The target was the bacterial HicB-like antitoxin of toxin-antitoxin system domain-containing protein.

Target sequence: MTKPKGKRKQRVRKIVTKYTVLIERDEETGQYCVSVPALPGCFTYGDTLEEAITNAEECIRGFLEASQKVGLPIPIEIELPVEALVIDE

Starting binder sequence: QSLAELIKENIQNNPKYVIIGLVVQINELQLKEKKKALKKRIKKFLEENKDLLKENFDSEDAEELIKHAYKAIDKGDAKKFEKIYKKLLKQ

The predicted pose of the binder on its target:
């Protein structure tokens, strides 16, 4: 029977994941809004695209860390590779 | 809209993730200046999810959460929002 030893000190782990982002530009104000569909409430604004994306990265990080702190799993995205048969002439 | 997107939307309807989103955004508001567009978007997000919150938590607790989220967004005082969201996240 294999079994972990006694209690060990708490460790910090780095999480690396990827999320799809949606980027919209408000043409009236020129602001960029970046949202993250997999993470409810994760959206940011910036006057430049780079600023909005940087803010989105911070928002994603905060969401993941807050989720882990309260014991919620991190939402995941998957890509489904799909092949289709097409008829050639 | 693809089938994968529909499945993802259903996974994302967990009301605790809505609360996490509110927490993240309200904390960001506390740290930034001049965020009128962000405040408006957070309020829209809250409005879109009110029913989900009320249907999945005690309705009085959900109403208190919503009330104090608006107060934290508009006035910056998040103390009561913090108390209620911590209660709801432990359920």
């Amino acid at each position: 029977m294999t079994k972990p030893k006694g209690k060990r000190k708490q460790r910090v782990r780095k999480i690396v994941t990827k999320y799809t982002v949606l980027i919209e530009r408000d043409e009236e104000t020129g602001q960029y809004c970046v949202s993250v569909p997999a993470l409810p409430g994760c959206f940011t604004y910036g006057d430049t695209l780079e600023e909005a994306i940087t803010n989105a990265e911070e928002c994603i990080r905060g969401f993941l860390e807050a989720s882990q702190k309260v014991g919620l799993p991190i939402p995941i995205e998957i890509e489904l590779p799909v092949e289709a048969l097409v008829i050639d002439e | 809209q693809s089938l994968a997107e529909l499945i993802k939307e259903n996974i994302q309807n967990n009301p605790k993730y809505v609360i996490i989103g509110l927490v993240v955004q309200i904390n960001e508001l506390q740290l930034k200046e001049k965020k009128k567009a962000l405040k408006k978007r957070i309020k829209k997000f809250l409005e879109e999810n009110k029913d989900l919150l009320k249907e999945n938590f005690d309705s009085e607790d959900a109403e208190e959460l919503i009330k104090h989220a608006y107060k934290a967004i508009d006035k910056g005082d998040a103390k009561k929002f913090e108390k209620i969201y911590k209660k709801l996240l432990k359920q």

All structures and effects on binding described here were predicted by computation, not measured.

The first mutant was Glu28Arg. In the starting binder, Glu28 of helix 1 lay close to the like-charged target Glu58. Our model estimated that the mutation strengthened binding. Arg28 formed a salt bridge with Glu58 and packed against target Cys59, while binder Leu38 gained contact with target Tyr45. Relief of charge repulsion probably contributed, and this mutant became the parent sequence, the background for further mutations.

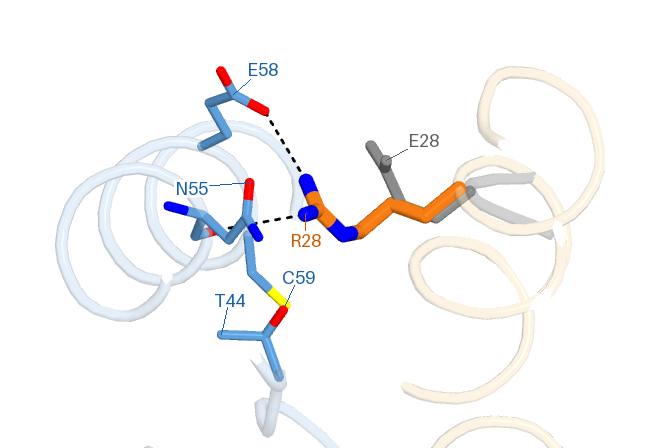
Glu28Arg beside target Glu58 and Cys59, with the old side chain in gray, the new one in orange and target residues in blue. In every panel, a dashed line is a polar contact in that particular model; the discussion ignores those that don't recur across predictions.

Tyr17Gln/Val24Ala/Ala37Leu altered helices 1 and 2. Tyr17 had packed against target Pro40, Phe63, Leu72 and Pro75 and hydrogen-bonded to the Pro73 backbone; Val24 had contacted target Cys59 and Phe63, and Ala37 target Tyr45. The mutant's affinity was estimated to be far lower than that of the parent sequence. No reliable complex emerged. Removing an aromatic ring from a hydrophobic pocket was a plausible cause, although the mutations could not be separated.

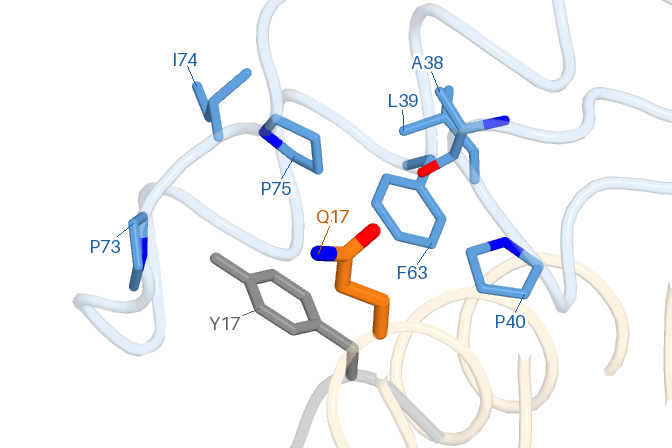
Tyr17Gln with target Pro40, Phe63, Pro73 and Pro75.

Gly21Trp replaced a helix 1 glycine that only grazed target Pro40, Gly41 and Phe63. With tryptophan in place, predicted binding was much weaker than for the parent sequence. The binder could not be positioned with confidence, suggesting that the helix approached the target too closely here to admit an indole ring.

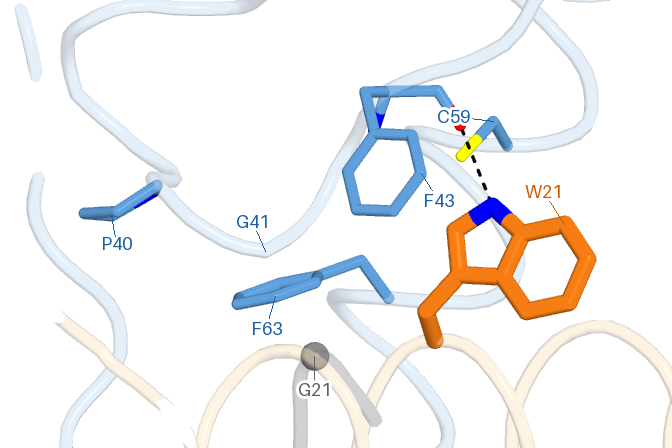
Gly21Trp with target Pro40, Gly41, Phe43 and Phe63.

Phe45Val changed a helix 2 residue that rested on target Pro40, Gly41 and Phe43. In the prediction, this binder ranked far below the parent sequence. Its placement was uncertain. Valine is hydrophobic, but was probably too short to cover the surface reached by the phenyl ring, and it is less suited to a helix.

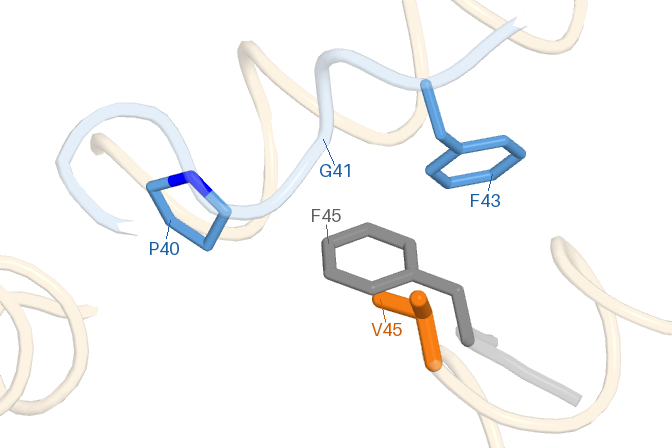
Phe45Val with target Pro40, Gly41 and Phe43.

Glu9Gln removed a charge from a helix 1 position with no persistent target contact. Computed affinity stayed roughly level with that of the parent sequence. Gln9 likewise remained clear of the target, which probably explained the indifference to charge, and the mutation was not retained.

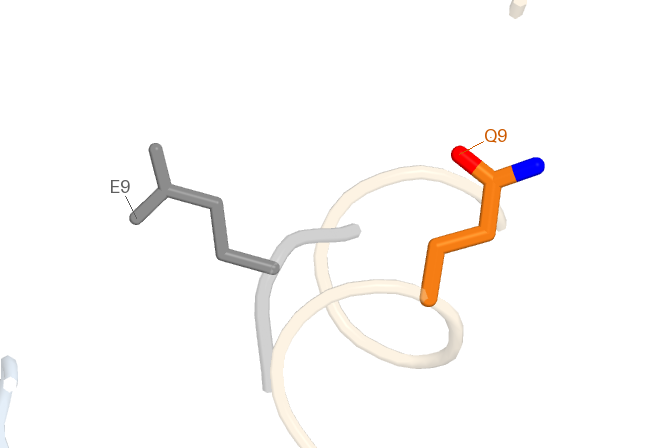
Glu9Gln, with the old binder overlaid on the new pose and no target residue near enough to show.

Val24Ala was next examined alone, shortening the side chain that packed against target Cys59 and Phe63. It appeared detrimental to predicted binding. Ala24 only brushed target Gly62 and Phe63, and the binder shifted: its Ile20 gained target Ser67, while its Leu38 lost target Phe43 and Tyr45. Valine's methyl groups therefore seemed to help seat the binder against the target helix. The effect was smaller than that of the earlier triple mutant containing this mutation.

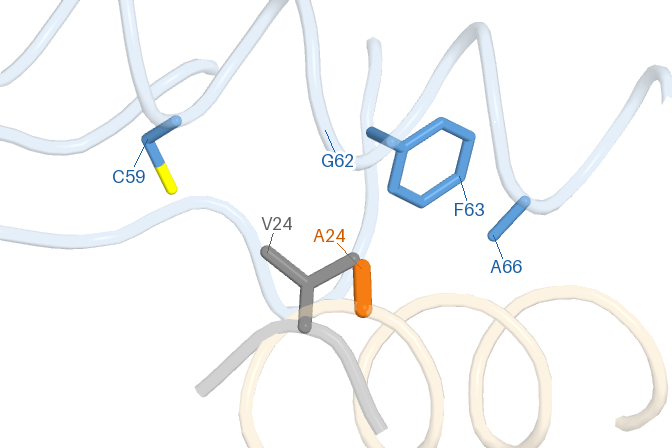
Val24Ala with target Cys59, Gly62, Phe63 and Ala66.

Asn10Val altered a helix 1 residue in marginal contact with target Pro73, Pro75 and Ile76. Our model estimated that binding was essentially unchanged. Val10 made no lasting target contact, so its added hydrophobicity apparently went unused. The parent sequence kept Asn10.

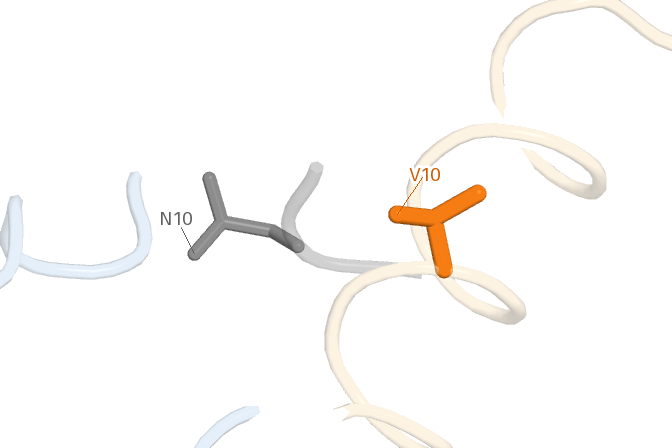
Asn10Val, with the old binder overlaid on the new pose and no target residue within drawing range.

Leu3Phe/Lys16Leu/Arg41Ala spanned helices 1 and 2. Leu3 had lightly touched target Ile76, Lys16 had lain against target Leu72, and Arg41 had packed on target Phe43 and Tyr45. The mutant's estimated affinity was far below that of the parent sequence. No dependable binding mode was found. Truncating Arg41 may have uncovered the two aromatic rings, but the other mutations could also have been responsible.

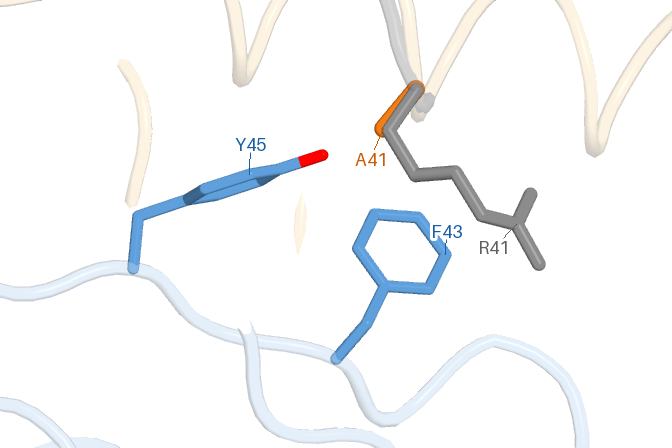
Arg41Ala with target Phe43 and Tyr45.

Val24Pro returned to the helix 1 position facing target Cys59 and Phe63. With proline in place, modelled binding was much weaker than for the parent sequence. The complex could not be confidently defined. Like alanine, proline may have failed to reproduce valine's packing, and its lack of a backbone amide hydrogen probably also disturbed the helix.

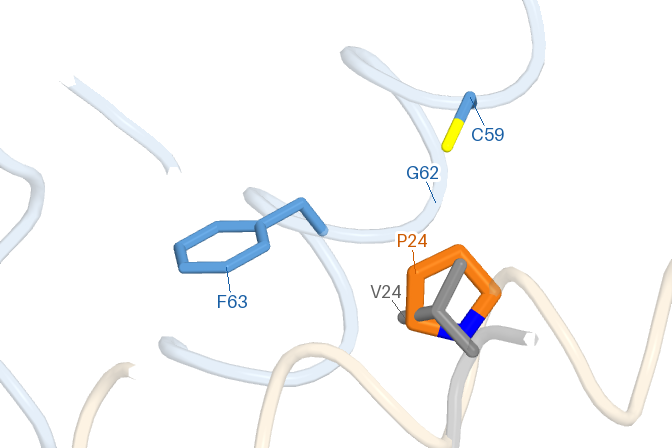
Val24Pro with target Cys59, Gly62 and Phe63.

In Leu6Phe/Lys16His/Lys32Tyr, the original Leu6 and Lys16 had packed against target Ile76 and Leu72, respectively, and the loop residue Lys32 had skimmed target Asn55 and Glu58. This binder was predicted to rank well below the parent sequence. His16 kept the Leu72 contact, Tyr32 hydrogen-bonded to target Thr44, and binder Ile11 reached target Pro75. However, Phe6 had no stable contact, and binder Val24 lost target Phe63. The new interactions apparently did not compensate for the lost hydrophobic packing, though no single mutation could be blamed.

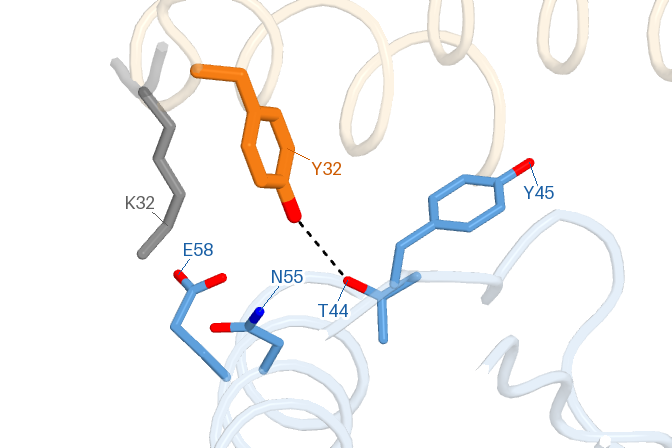
Lys32Tyr with target Thr44, Tyr45, Asn55 and Glu58.

Arg41Leu changed only the helix 2 arginine lying across target Phe43 and Tyr45. Predicted affinity fell relative to the parent sequence. Leu41 held Phe43 but not Tyr45, and binder Leu38 lost both rings, although binder Ile11 gained target Pro40. Arginine's long chain and flat, charged tip suit aromatic surfaces, and a need for that reach would also fit the earlier mutant containing Ala41.

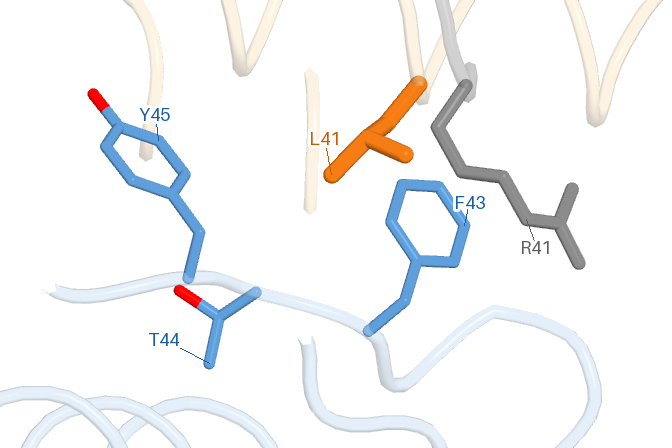
Arg41Leu with target Phe43, Thr44 and Tyr45.

Leu6Met/Ile20Ala/Leu38Phe replaced three aliphatic residues. Leu6 had contacted target Ile76, Ile20 target Phe63 and Ala66, and Leu38 target Phe43 and Tyr45. The combination appeared highly detrimental to predicted binding. It yielded no trustworthy arrangement of the two chains. A cavity at position 20 or crowding at position 38 could have contributed, but neither was tested separately.

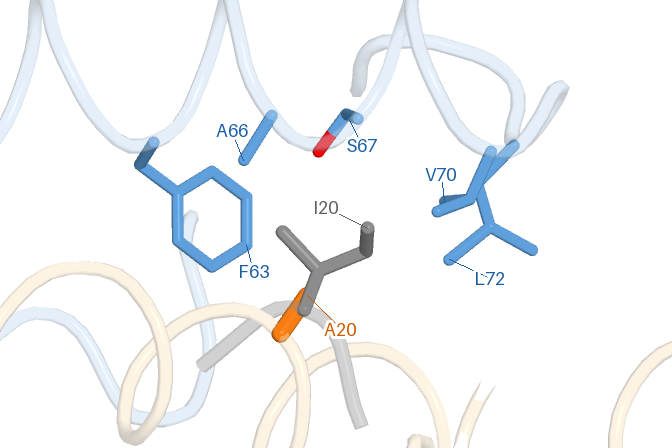
Ile20Ala with target Phe63, Ala66, Ser67, Val70 and Leu72.

Lys35Arg exchanged basic residues at a helix 2 position that had no consistent target contact. Our model estimated that it improved binding. Arg35 packed against target Tyr45 and Gly46 and formed salt bridges with target Asp47 and Glu51. The guanidinium group may have engaged this acidic patch more readily than the lysine amine, and the mutant became the parent sequence.

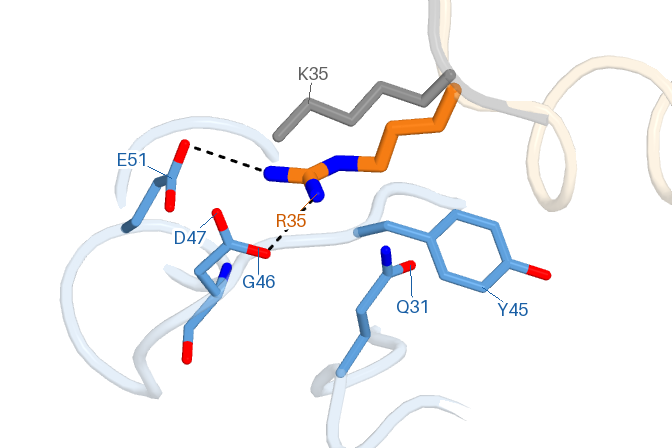
Lys35Arg with target Tyr45, Gly46, Asp47 and Glu51.

Arg35Pro/Ala37Pro/Glu63Lys replaced that arginine, the nearby Ala37 that packed on target Tyr45, and a helix 3 glutamate with no sustained target contact. The mutant's affinity was estimated to be higher than that of the parent sequence, which it replaced. Pro35 and Lys63 made no regular target contacts, and Pro37 only grazed Tyr45. Binder Asn13 gained target Leu72, whereas binder Leu6 lost target Ile76 and binder Lys32 lost a salt bridge to target Glu58. These contacts did not explain the improvement. Prolines may have stiffened the start of helix 2, but no mutation could be credited individually, and the Arg35 salt bridges were evidently dispensable in this combination.

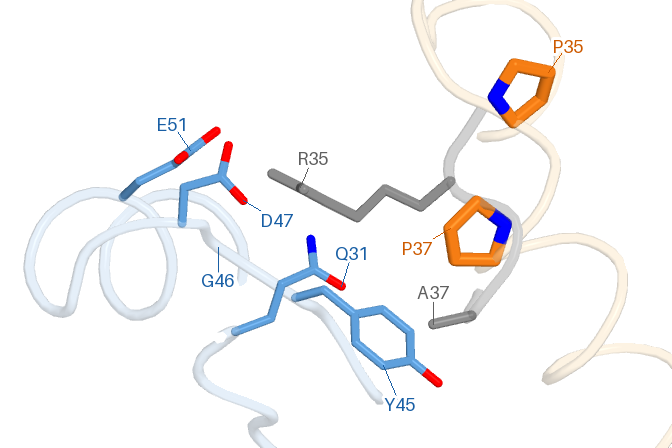
Arg35Pro/Ala37Pro with target Tyr45, Gly46, Asp47 and Glu51.

Tyr17Trp enlarged the helix 1 ring that sat among target Pro40, Phe63, Leu72 and Pro75 and hydrogen-bonded to the Pro73 backbone. With tryptophan in place, binding was predicted to be weaker than for the parent sequence. Trp17 kept these interactions and added packing against target Pro73 and Ile74. Elsewhere, binder Arg28 gained a hydrogen bond to target Thr44, and binder Arg41 lost target Tyr45. The larger ring may have compromised the overall fit despite touching more residues. Together with the mutant containing Gln17, this suggested a pocket best matched by tyrosine.

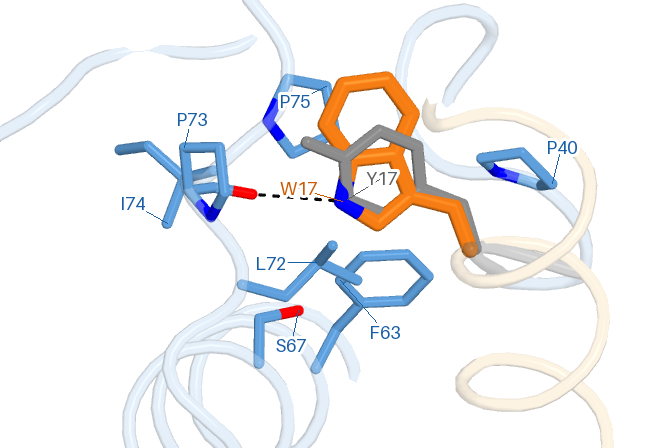
Tyr17Trp with target Pro40, Phe63, Leu72, Pro73, Ile74 and Pro75.

Ile42Thr/Asp58Pro/Lys80Asp altered a helix 2 residue packed against target Phe43, together with a loop residue and a helix 4 residue that did not engage the target. This binder likely ranked below the parent sequence in predicted affinity. Thr42 still touched Phe43, and Pro58 and Asp80 remained out of contact. Binder Ile11, Arg28 and Pro37 gained interactions with target Pro75, Thr44 and Tyr45, respectively, while binder Asn10 and Asn13 lost target Ile76 and Leu72. A more polar neighbor may have suited Phe43 less well, but effects of the distant mutations on the fold could not be excluded.

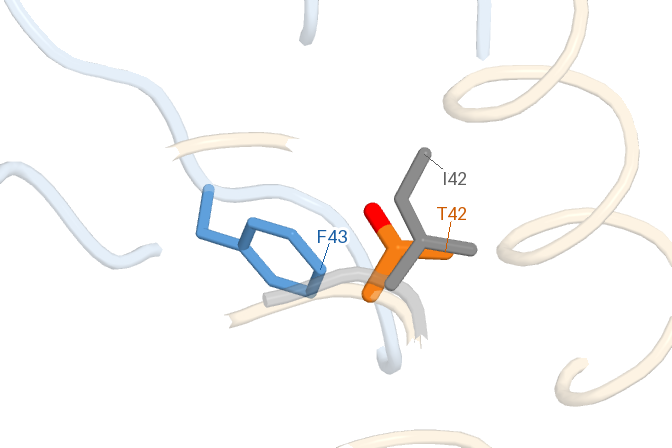
Ile42Thr with target Phe43.

In Asn13Leu/Pro15Ala/His68Gly, only Asn13 had been in steady contact with the target, at Leu72; Pro15 lay in helix 1 and His68 in helix 3. Computed affinity fell sharply relative to the parent sequence. Leu13 packed against target Pro73 instead, and Ala15 and Gly68 stayed off the interface. Binder Ile20 gained target Leu72, binder Val24 moved from target Phe63 to Gly62, and binder Asn10 lost target Ile76. Altered seating of helix 1 or destabilization of helix 3 by glycine might have been responsible.

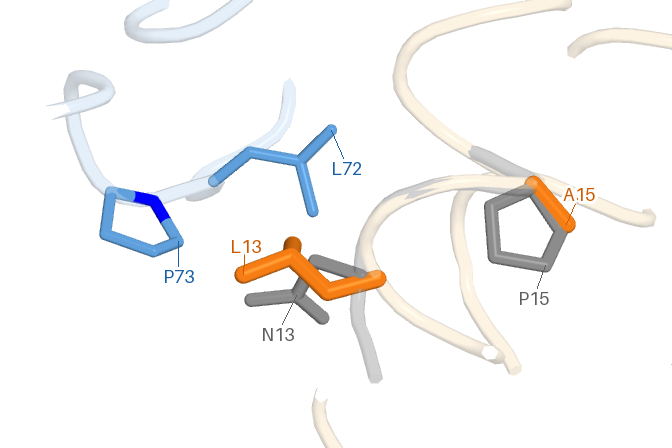
Asn13Leu/Pro15Ala with target Leu72 and Pro73.

Glu33Val changed a residue in the loop between helices 1 and 2 that had no stable target contact. It appeared unfavorable for predicted binding. Val33 made no such contact either, so the interface offered no direct explanation. An effect on loop conformation was possible, and the mutation was discarded.

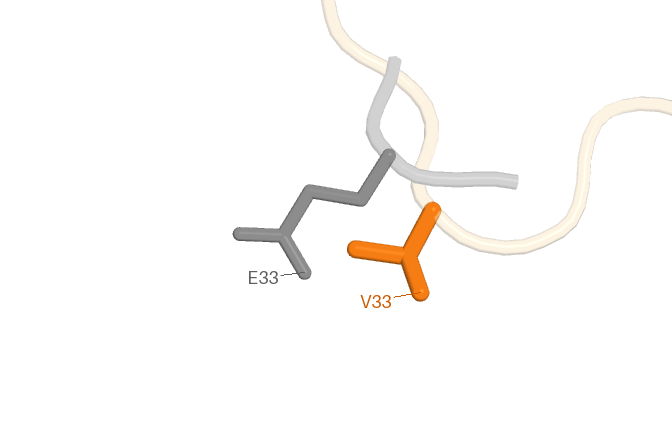
Glu33Val, with no target residue close enough to display.

The best design overall carried Glu28Arg/Lys35Pro/Ala37Pro/Glu63Lys relative to the starting binder. It was predicted to bind far better than the start, with a confidently modelled interface.

Final binder sequence: QSLAELIKENIQNNPKYVIIGLVVQINRLQLKEKPKPLKKRIKKFLEENKDLLKENFDSEDAKELIKHAYKAIDKGDAKKFEKIYKKLLKQ

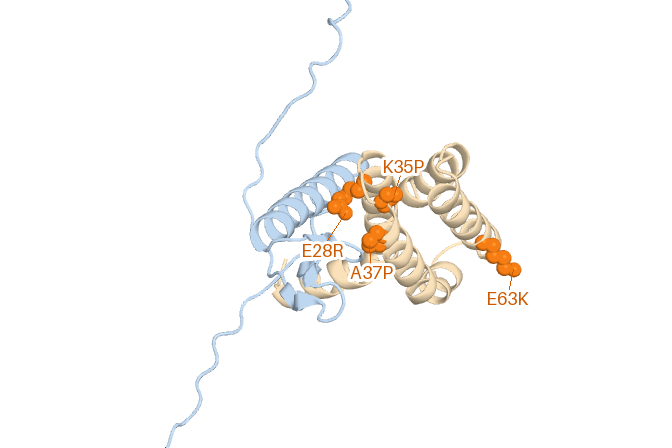
The final complex, with the target in pale blue, the binder in pale orange and side chains differing from the start as orange spheres.

The predictions favored a largely hydrophobic interface carried by binder helices 1 and 2. On helix 1, they preferred Tyr17 in the pocket formed by target Pro40, Phe63, Leu72 and Pro75, with a hydrogen bond to the Pro73 backbone, and branched aliphatic residues at positions 20 and 24 against target Phe63. Glycine was favored over bulk at position 21. Arginine was preferred to glutamate at position 28, near target Glu58, although only its packing against target Cys59 persisted in the final model. Binder Gln25, never mutated, hydrogen-bonded to the backbone of target Gly41 and Phe43.

On helix 2, the favored arrangement surrounded target Phe43 with aliphatic Leu38 and Ile42, aromatic Phe45 and a long Arg41 that also reached target Tyr45. Support for positions 20, 38 and 42 came only from contacts and combined mutations. At the periphery, binder Ile7 and Asn10 met target Ile76, Asn13 and Lys16 met target Leu72, and Leu89 met target Val70. The models tolerated prolines near the start of helix 2, but disfavored proline at position 24, smaller side chains at 24, 41 and 45, tryptophan at 17 and 21, and valine at loop position 33. Preserving the close fit around target Phe43 and Phe63 appeared to matter more than adding contacts.